Substitutions in a minibinder against an RNase H type-1 domain-containing protein

The surface that the binder covers has two parts: a mostly helical patch near the target's N-terminus, and a patch of helices and loops much further along the chain. Both mix aromatic side chains with polar and charged ones. The target is an RNase H type-1 domain-containing protein from Lactobacillus equicursoris, and the binder is a helical minibinder of 93 residues.

Target sequence: MVQMSQINFKIPTDEKDKVVEIFNYYGLDLSTGIKMYLKEVAHTGTIPLKLTPMRTVADADLSPLAPAATNLEKADDPDYFAEVYTAGGGHNNEITDDSPAAWAYLIRINGEDAFDGSGGVPGASSNQMEITAFMEALKKLTELGYTDKKIRFLLNSQYVIQCVQGNWARRSNLDLWHEIDKYLAKFTEFNPAKDIKYTPNHQGLYGTDYVRRLYKDYMKQM

Starting binder sequence: SEEFYKEIVEILVDNYENATPEQKKEIMILLGIAMKQMSGEELANVLKKLSKEHKEKLVVVLEDLLKNEETVEEWLKLSEEQQKAVNYFMKHV

This is the structural model for those sequences.
């Protein structure tokens, strides 16, 4: 039998009500929330508080709109024949058959924008468009006869990267993944461990901005 | 302890299914914080000890975490050893 001790304290009612609301937001009642904190202190031997000021709207990371395309970093690597950017977007909630969703790619060769593409799939999710963008880029590279070239892929989705690298099982969109694998089998110089880079929007790369604008422009026409 | 973090993970994934989109984002962030507090070995042990039901719930949360631009940073902050523990879990569940 574990010995139990009772802990009693008082706090201002308005503070208690606020803390209760916060714990309830995460599905916890007050006592459970307090116990979790105390267990953390006992476990770590530290007091796990963020001792930094609360961020305000003025202090928030309110990134300005992306710089003009002419000023963005190109990030081309001369060791690669091509740099291939992909991105896609759509709705993640309240998706209807009419909800706009689109994908885009940009293939850069020798420091120049060589090929691009975009398309849409009404009712698709953002994740489906990220996967489709990669598949369509592979399809285009295959049509161009570049399957024996050293190509670096700059992907906007970490989920797609983990699945392409084989680190995570593919549990949905299996038809798309099957088609991707059929194309990838033709790419004799591709090393998924080395030839993929994650390129989030806030990094501000030229190619990432290009494909984001391209699929968003497509969505506006849908 | 591993049991403490296992309990935290279980609570987070149990509350995720019926959460609003904003609540789901916060749960994903809290999950990332919890994972970061464990060594890679502790994380692997916690993940291994989850029930089948909780493992399935966790897969959904982790997939959403990597799909969402606002939460993917929690994955990127993990050490290589922590990521390997999660990768092994995500490959084999």
């Amino acid at each position: 039998m574990v010995q139990m001790s009772q802990i009693n304290f008082k706090i201002p009612t308005d503070e208690k009500d606020k803390v209760v609301e916060i714990f309830n937001y995460y599905g916890l009642d007050l006592s459970t929330g307090i116990k979790m904190y105390l267990k953390e202190v006992a476990h770590t031997g530290t007091i796990p508080l963020k001792l930094t000021p609360m961020r305000t709207v003025a202090d928030a990371d309110l990134s300005p709109l992306a710089p003009a395309a002419t000023n963005l970093e190109k990030a081309d690597d001369p060791d690669y024949f091509a740099e291939v950017y992909t991105a896609g977007g759509g709705h993640n909630n309240e998706i209807t058959d009419d909800s706009p969703a689109a994908w885009a790619y940009l293939i850069r060769i020798n420091g120049e924008d060589a090929f691009d593409g975009s398309g849409g799939v009404p009712g698709a999710s953002s994740n489906q468009m990220e996967i489709t963008a990669f598949m369509e880029a592979l399809k285009k590279l295959t049509e161009l006869g570049y399957t024996d070239k050293k190509i670096r892929f700059l992907l906007n989705s970490q989920y797609v990267i983990q699945c392409v690298q084989g680190n995570w099982a593919r549990r949905s969109n299996l038809d798309l993944w099957h088609e991707i694998d059929k194309y990838l089998a033709k790419f004799t110089e591709f090393n998924p461990a080395k030839d993929i880079k994650y390129t989030p929007n806030h990094q501000g790369l030229y190619g990432t901005d290009y494909v984001r604008r391209l699929y968003k422009d497509y969505m506006k026409q849908m | 302890s591993e049991e403490f973090y296992k309990e935290i993970v279980e609570i987070l994934v149990d509350n995720y299914e019926n959460a609003t989109p904003e609540q789901k984002k916060e749960i994903m962030i809290l999950l990332g914080i919890a994972m970061k507090q464990m060594s890679g070995e502790e994380l692997a042990n916690v993940l291994k000890k989850l029930s089948k039901e909780h493992k399935e719930k966790l897969v959904v949360v982790l997939e959403d975490l990597l799909k969402n631009e606002e939460t993917v940073e929690e994955w990127l902050k993990l050490s290589e050893e922590q990521q390997k523990a999660v990768n092994y879990f995500m490959k084999h569940v």

All structures and effects here are computed, not measured, and come from comparing the predicted interfaces of the designs. Each design is made from the best design so far and judged against it. Substitutions always refer to the binder.

What happens when W75Q replaces a tryptophan in the binder's fifth helix with glutamine?

Prediction: A large loss. In the starting design, Trp75 lies against the target's Gln158, Gln162 and Trp168. With glutamine there, the binder cannot be placed reliably, so there are no new contacts to read. The indole ring offers a broad, flat surface to both aromatic and amide neighbors, and a smaller, more polar side chain probably cannot fill that space. Trp75 stays.

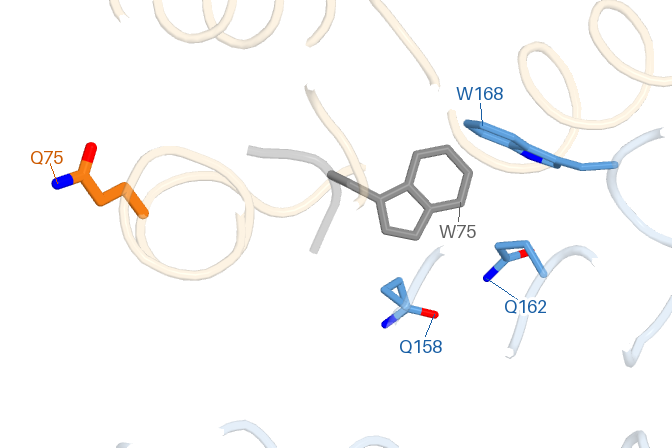
W75Q, laid onto the earlier design's pose, by the target's Gln158, Gln162 and Trp168, with the old side chain gray, the new one orange and target residues blue. Dashes in these pictures mark polar contacts in a single prediction; the text goes by what most predictions agree on, which may be fewer bonds.

How does the binder respond to V72P, a turn earlier in the same helix?

Prediction: This design suffers a large loss. Val72 touches the target's Gln158, while the proline variant has no dependable position on the target. Proline lacks a backbone NH and restricts the chain's geometry, so it may distort the helix that presents Trp75. The starting design remains the best design so far.

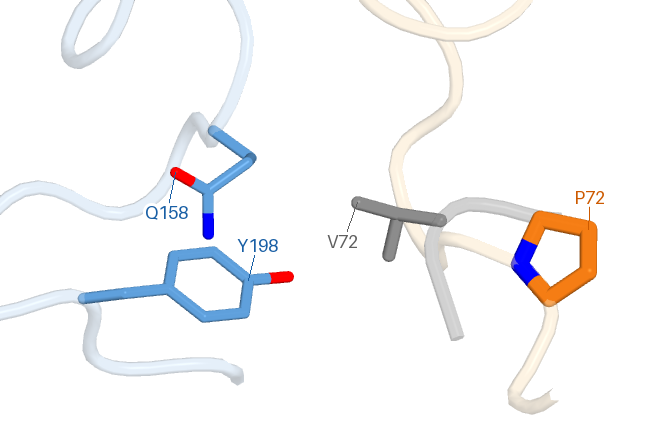
V72P, laid onto the earlier design's pose, with the target's Gln158 and Tyr198.

What comes of making E63Y and L66V together in the fourth helix?

Prediction: The pair brings a large loss. Binder Glu63 rests on the target's Tyr159 and Trp168, and Leu66 sits among Gln158, Tyr159, Gln162 and Trp168. After the change, the arrangement of the two proteins is uncertain. Tyrosine adds bulk and removes a charge, while valine is shorter than leucine and less suited to a helix. Either could be responsible, and neither is kept.

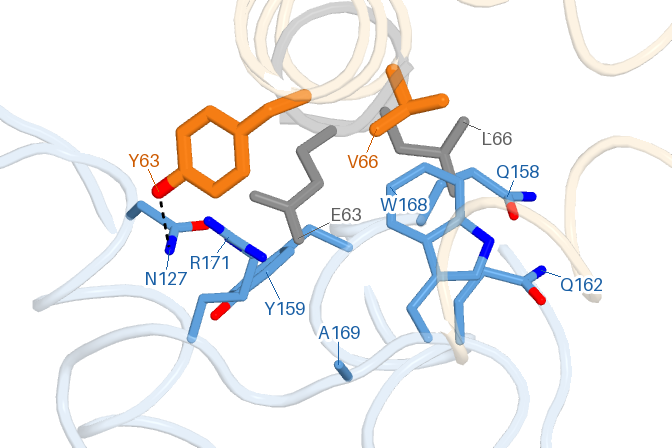
E63Y and L66V, with target residues including Gln158, Tyr159, Gln162, Trp168 and Arg171.

What is the effect of L30Y in the second helix, combined with N45S in the third?

Prediction: A gain. Binder Leu30 leans on the target's Tyr26, whereas the new Tyr30 reaches the target's Ile47 and Leu51. Position 45 has no lasting contact with the target as either asparagine or serine. The binder also moves, and its Leu66 loses touch with the target's Gln162. An aromatic ring finding hydrophobic partners is a plausible explanation, but the substitutions are not tested separately, so the credit belongs to the pair. Both carry forward in the new best design so far.

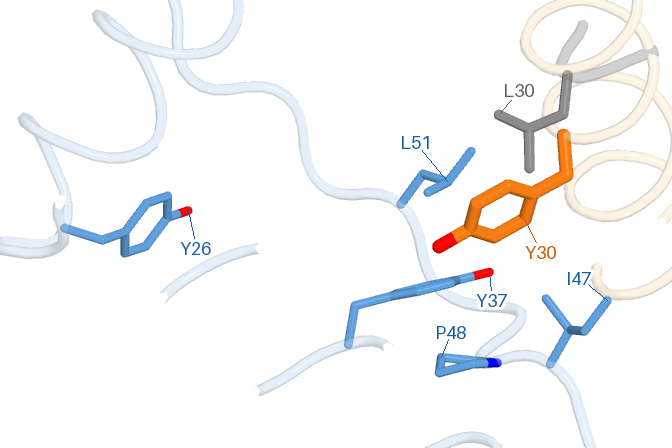
L30Y, with the target's Tyr26, Tyr37, Ile47, Pro48 and Leu51.

How does the design fare when K67E reverses a charge in the fourth helix?

Prediction: The result is a loss. Binder Lys67 lies along the target's Asn127 and Tyr159. Glu67 still meets Asn127 and forms a hydrogen bond to its backbone, but the Tyr159 contact disappears and the binder settles differently. Lysine's long chain can cover an aromatic ring, and the new hydrogen bond apparently does not make up for losing that. Lys67 is retained.

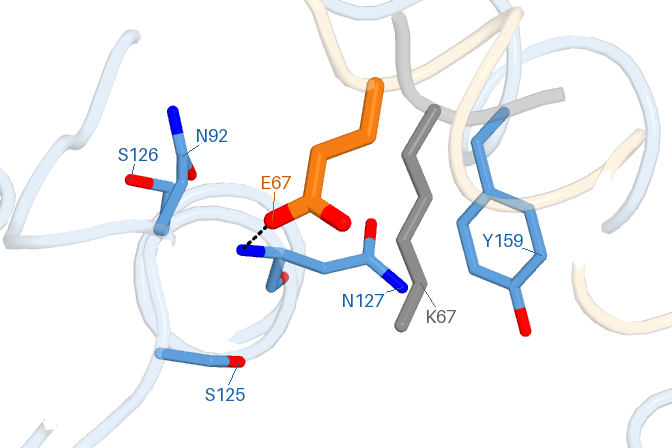
K67E, with target residues including Ser126, Asn127 and Tyr159.

What does L76V do in the fifth helix?

Prediction: It produces a loss. Leucine and valine both contact the target's Tyr198, but the binder changes position. Its Glu73 acquires a hydrogen bond to the target's His202, while its Glu69 no longer rests against Asn201. These contacts do not clearly explain the result. Perhaps the shorter, beta-branched valine suits the helix less well, or can reach Tyr198 only if the binder moves. Leu76 stays.

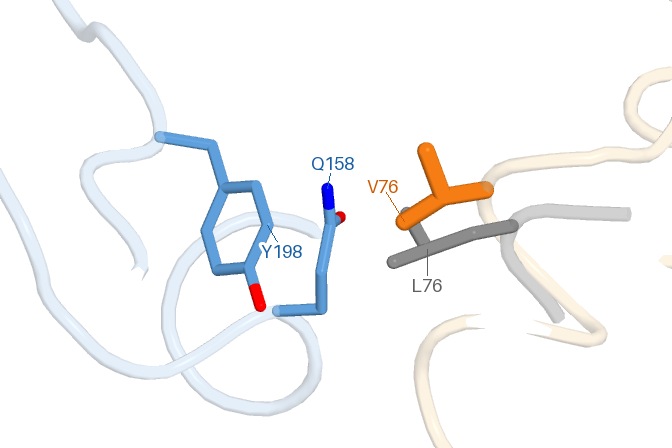
L76V, with the target's Gln158 and Tyr198.

What follows from pairing L62E with K67R, both in the fourth helix?

Prediction: Together they give a large loss. Binder Leu62 only grazes the target's Trp168, and Glu62 makes fuller contact with it. Arg67 keeps the lysine's partners, the target's Asn127 and Tyr159, although the binder as a whole is displaced. The contacts alone do not account for the loss. A carboxylate pressed against an indole ring may be costly to strip of water, or arginine's wider tip may fit poorly, and this design cannot separate the two. Both substitutions are dropped.

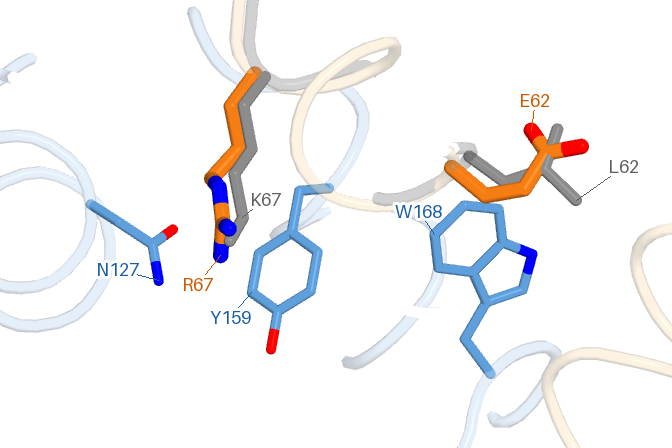
L62E and K67R, with the target's Asn127, Tyr159 and Trp168.

What does W75Q do in a binder that now carries L30Y and N45S?

Prediction: Again, a large loss. In the best design so far, Trp75 contacts the target's Gln158 and Trp168, and with glutamine the complex once more has no trustworthy arrangement. The same outcome in both backgrounds strengthens the inference that the large ring is central to this part of the interface. The tryptophan is kept.

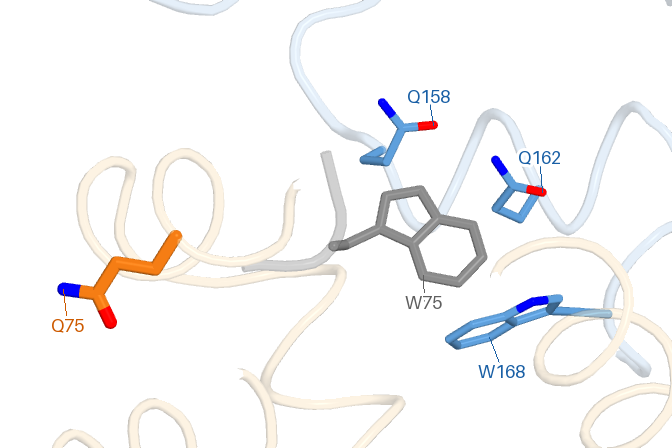
W75Q, laid onto the earlier design's pose, with the target's Gln158, Gln162 and Trp168.

How does V72A, which puts alanine in the fifth helix, turn out?

Prediction: This design makes a gain. Val72 bears on the target's Gln158, while Ala72 only brushes Gln158 and Tyr198. The binder reseats itself, and new contacts appear along its fourth helix. Leu62 now rests on the target's Trp168, and Leu66 regains Gln162 and forms a hydrogen bond with Tyr159, backbone to backbone. Removing bulk probably lets these neighbors settle closer. Alanine also favors a helix, which could explain why it differs so much from proline at this position. V72A joins the best design so far.

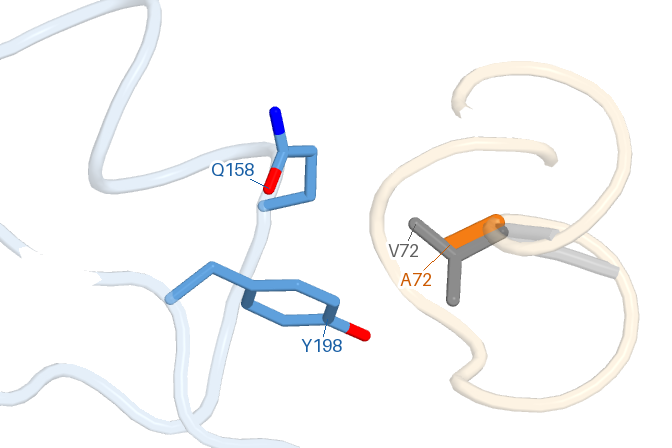
V72A, with the old binder laid onto the new pose, beside the target's Gln158 and Tyr198.

What is the outcome of K36H in the second helix?

Prediction: Essentially no change. In this comparison, neither lysine nor histidine at binder position 36 holds a consistent contact with the target. Exchanging a long, charged side chain for a mostly neutral ring therefore seems to cost little and add little. The design keeps Lys36.

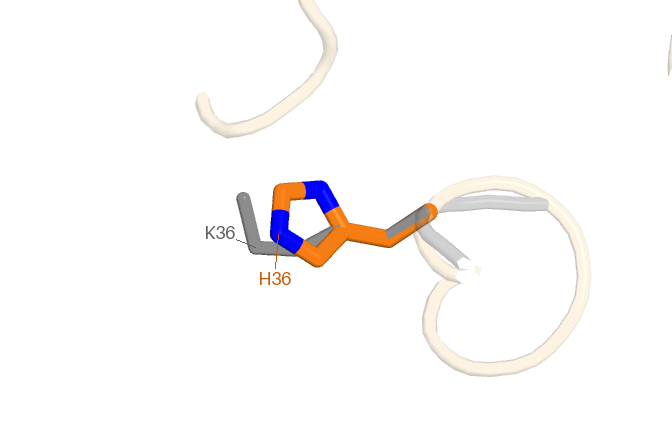
K36H, with the old binder laid onto the new pose and no target residue close enough to be drawn.

What happens when I11K puts a charged side chain in the first helix?

Prediction: A gain follows. In the best design so far, Ile11 makes only glancing contact with the target's Lys39. Lys11 instead lies against the target's Gly27, in a loop. The binder's second helix also picks up contacts: Gln23 with the target's Tyr25, Ile33 with Met36, and Gln37 with Lys39. Glycine leaves its backbone exposed, and a flexible lysine can lie across it while keeping its charge in water. No salt bridge appears for Lys11, so the benefit more likely comes from a better fit over the whole patch. I11K is carried forward.

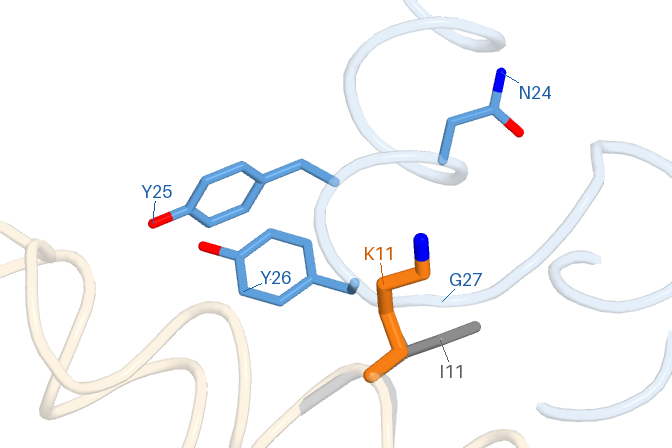
I11K, with the old binder laid onto the new pose, beside the target's Asn24, Tyr25, Tyr26 and Gly27.

How does I27N, a polar replacement in the second helix, affect the design?

Prediction: The design stays about level. Binder Ile27 sits against the target's Tyr26, and Asn27 scarcely reaches it. That hydrophobic contact appears to be dispensable, perhaps because other binder side chains also cover the ring. Ile27 remains.

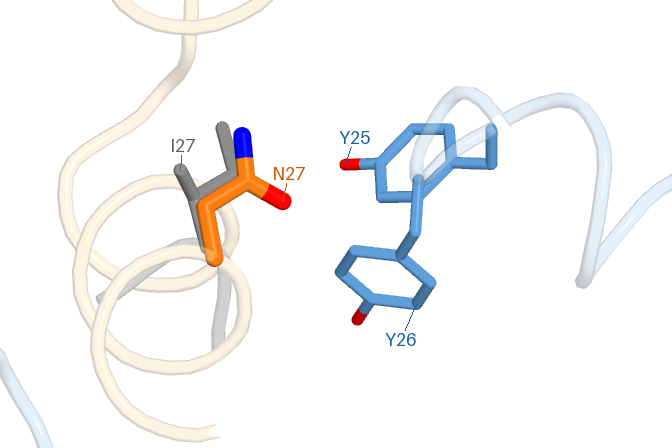
I27N, with the target's Tyr25 and Tyr26.

What does E26Q do by removing the neighboring negative charge?

Prediction: There is no appreciable gain or loss. Binder Glu26 contacts the target's Tyr26 and forms a salt bridge with its Lys50. Gln26, which has nearly the same shape, keeps the tyrosine contact and gives up the bridge. This suggests that the ion pair adds little, as is common where water competes for both charges. Glu26 stays in place.

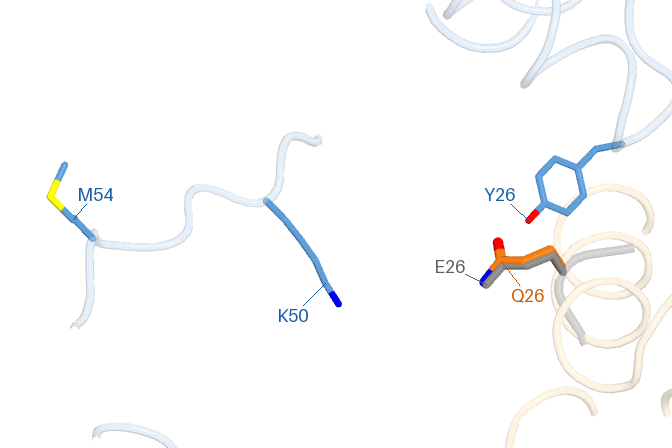
E26Q, with the target's Tyr26, Lys50 and Met54.

What comes of shortening an acidic side chain in the second helix with E22D?

Prediction: Little changes. Binder Glu22 just skims the target's Met54, and Asp22 has no regular partner on the target. The position seems to lie at the rim of the interface, where so faint a contact is hardly missed. The substitution is not adopted.

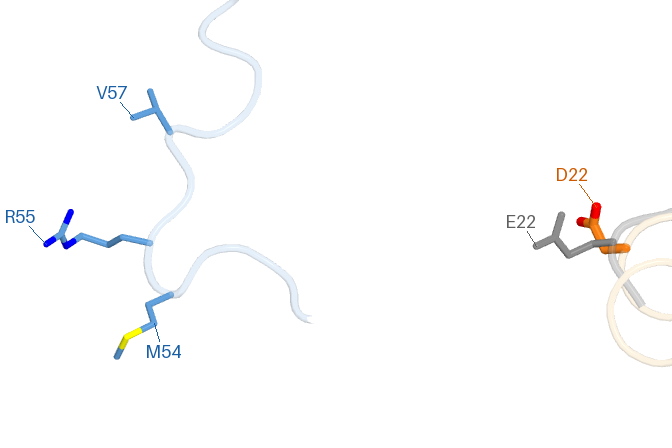
E22D, with the target's Met54, Arg55 and Val57.

And what comes of the same shortening in the fourth helix, E63D?

Prediction: Here the loss is large. In the best design so far, Glu63 lies against the target's Tyr159 and Trp168 and forms a salt bridge with its Arg171. With aspartate, no reliable placement of the binder emerges. The charge is unchanged, so reach is a likely cause: the extra methylene may let glutamate cover the rings and still meet the arginine. Aspartate's weaker preference for helices could also contribute. Glu63 is kept.

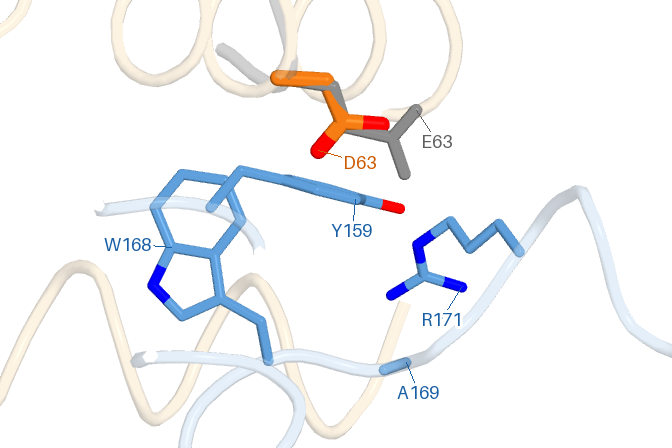
E63D, with the target's Tyr159, Trp168, Ala169 and Arg171.

How does the binder respond to M90R in its sixth helix?

Prediction: The substitution leads to a large loss. Met90 rests its side chain on the target's Trp168, and its backbone hydrogen-bonds to the backbone of Ala169 and to Arg171. The arginine variant has no well-defined position on the target. Arginine could in principle make the same backbone bonds, so its side chain is the likely problem. It replaces a pliable nonpolar group with a positive charge near the target's own Arg171. Met90 is retained.

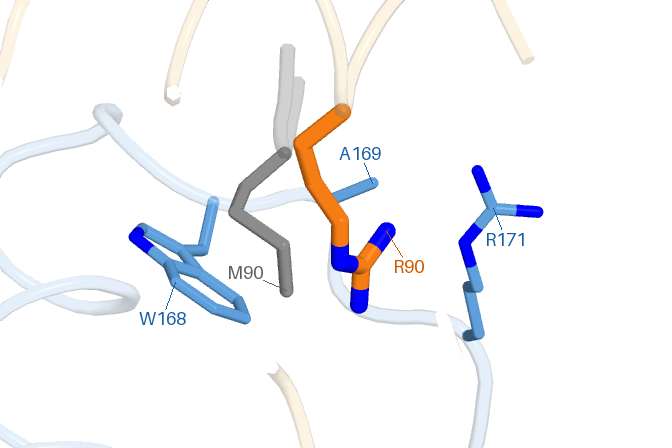
M90R, with the target's Trp168, Ala169 and Arg171.

The best design overall carries I11K, L30Y, N45S and V72A. It shows a large predicted gain over the start, and its interface is modelled with confidence.

Final binder sequence: SEEFYKEIVEKLVDNYENATPEQKKEIMIYLGIAMKQMSGEELASVLKKLSKEHKEKLVVVLEDLLKNEETAEEWLKLSEEQQKAVNYFMKHV

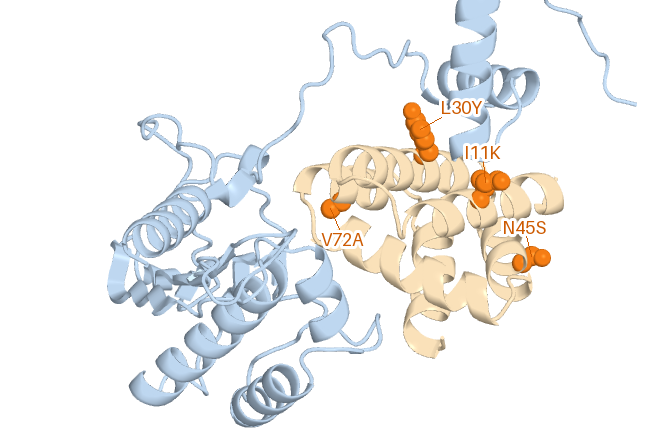
The whole final complex, with the target pale blue, the binder pale orange and the side chains that differ from the start as orange spheres.

The predictions favor, above all, a close fit around the target's Trp168 and its neighbors Gln158, Tyr159, Gln162 and Arg171. On the binder, that means a large aromatic ring at 75, a full-length glutamate at 63 and a flexible nonpolar methionine at 90. Leu66 sits in the middle of this patch, although it is never changed alone. Around it, the predictions prefer lysine at 67 along the target's Tyr159, leucine at 76 against Tyr198, and a small, helix-friendly alanine at 72.

The patch around the target's Tyr26 looks more tolerant. There the predictions favor lysine at binder position 11 and, as tested alongside Ser45, tyrosine at 30, which rests on the target's Tyr26 in the final complex. Binder positions 22, 26, 27 and 36 each accept the replacement tried with little effect.

The predictions argue against proline at 72, a negative charge at 67, arginine at 90 and the smaller side chains tried at 63, 75 and 76. They also disfavor E63Y with L66V, and L62E with K67R, as pairs.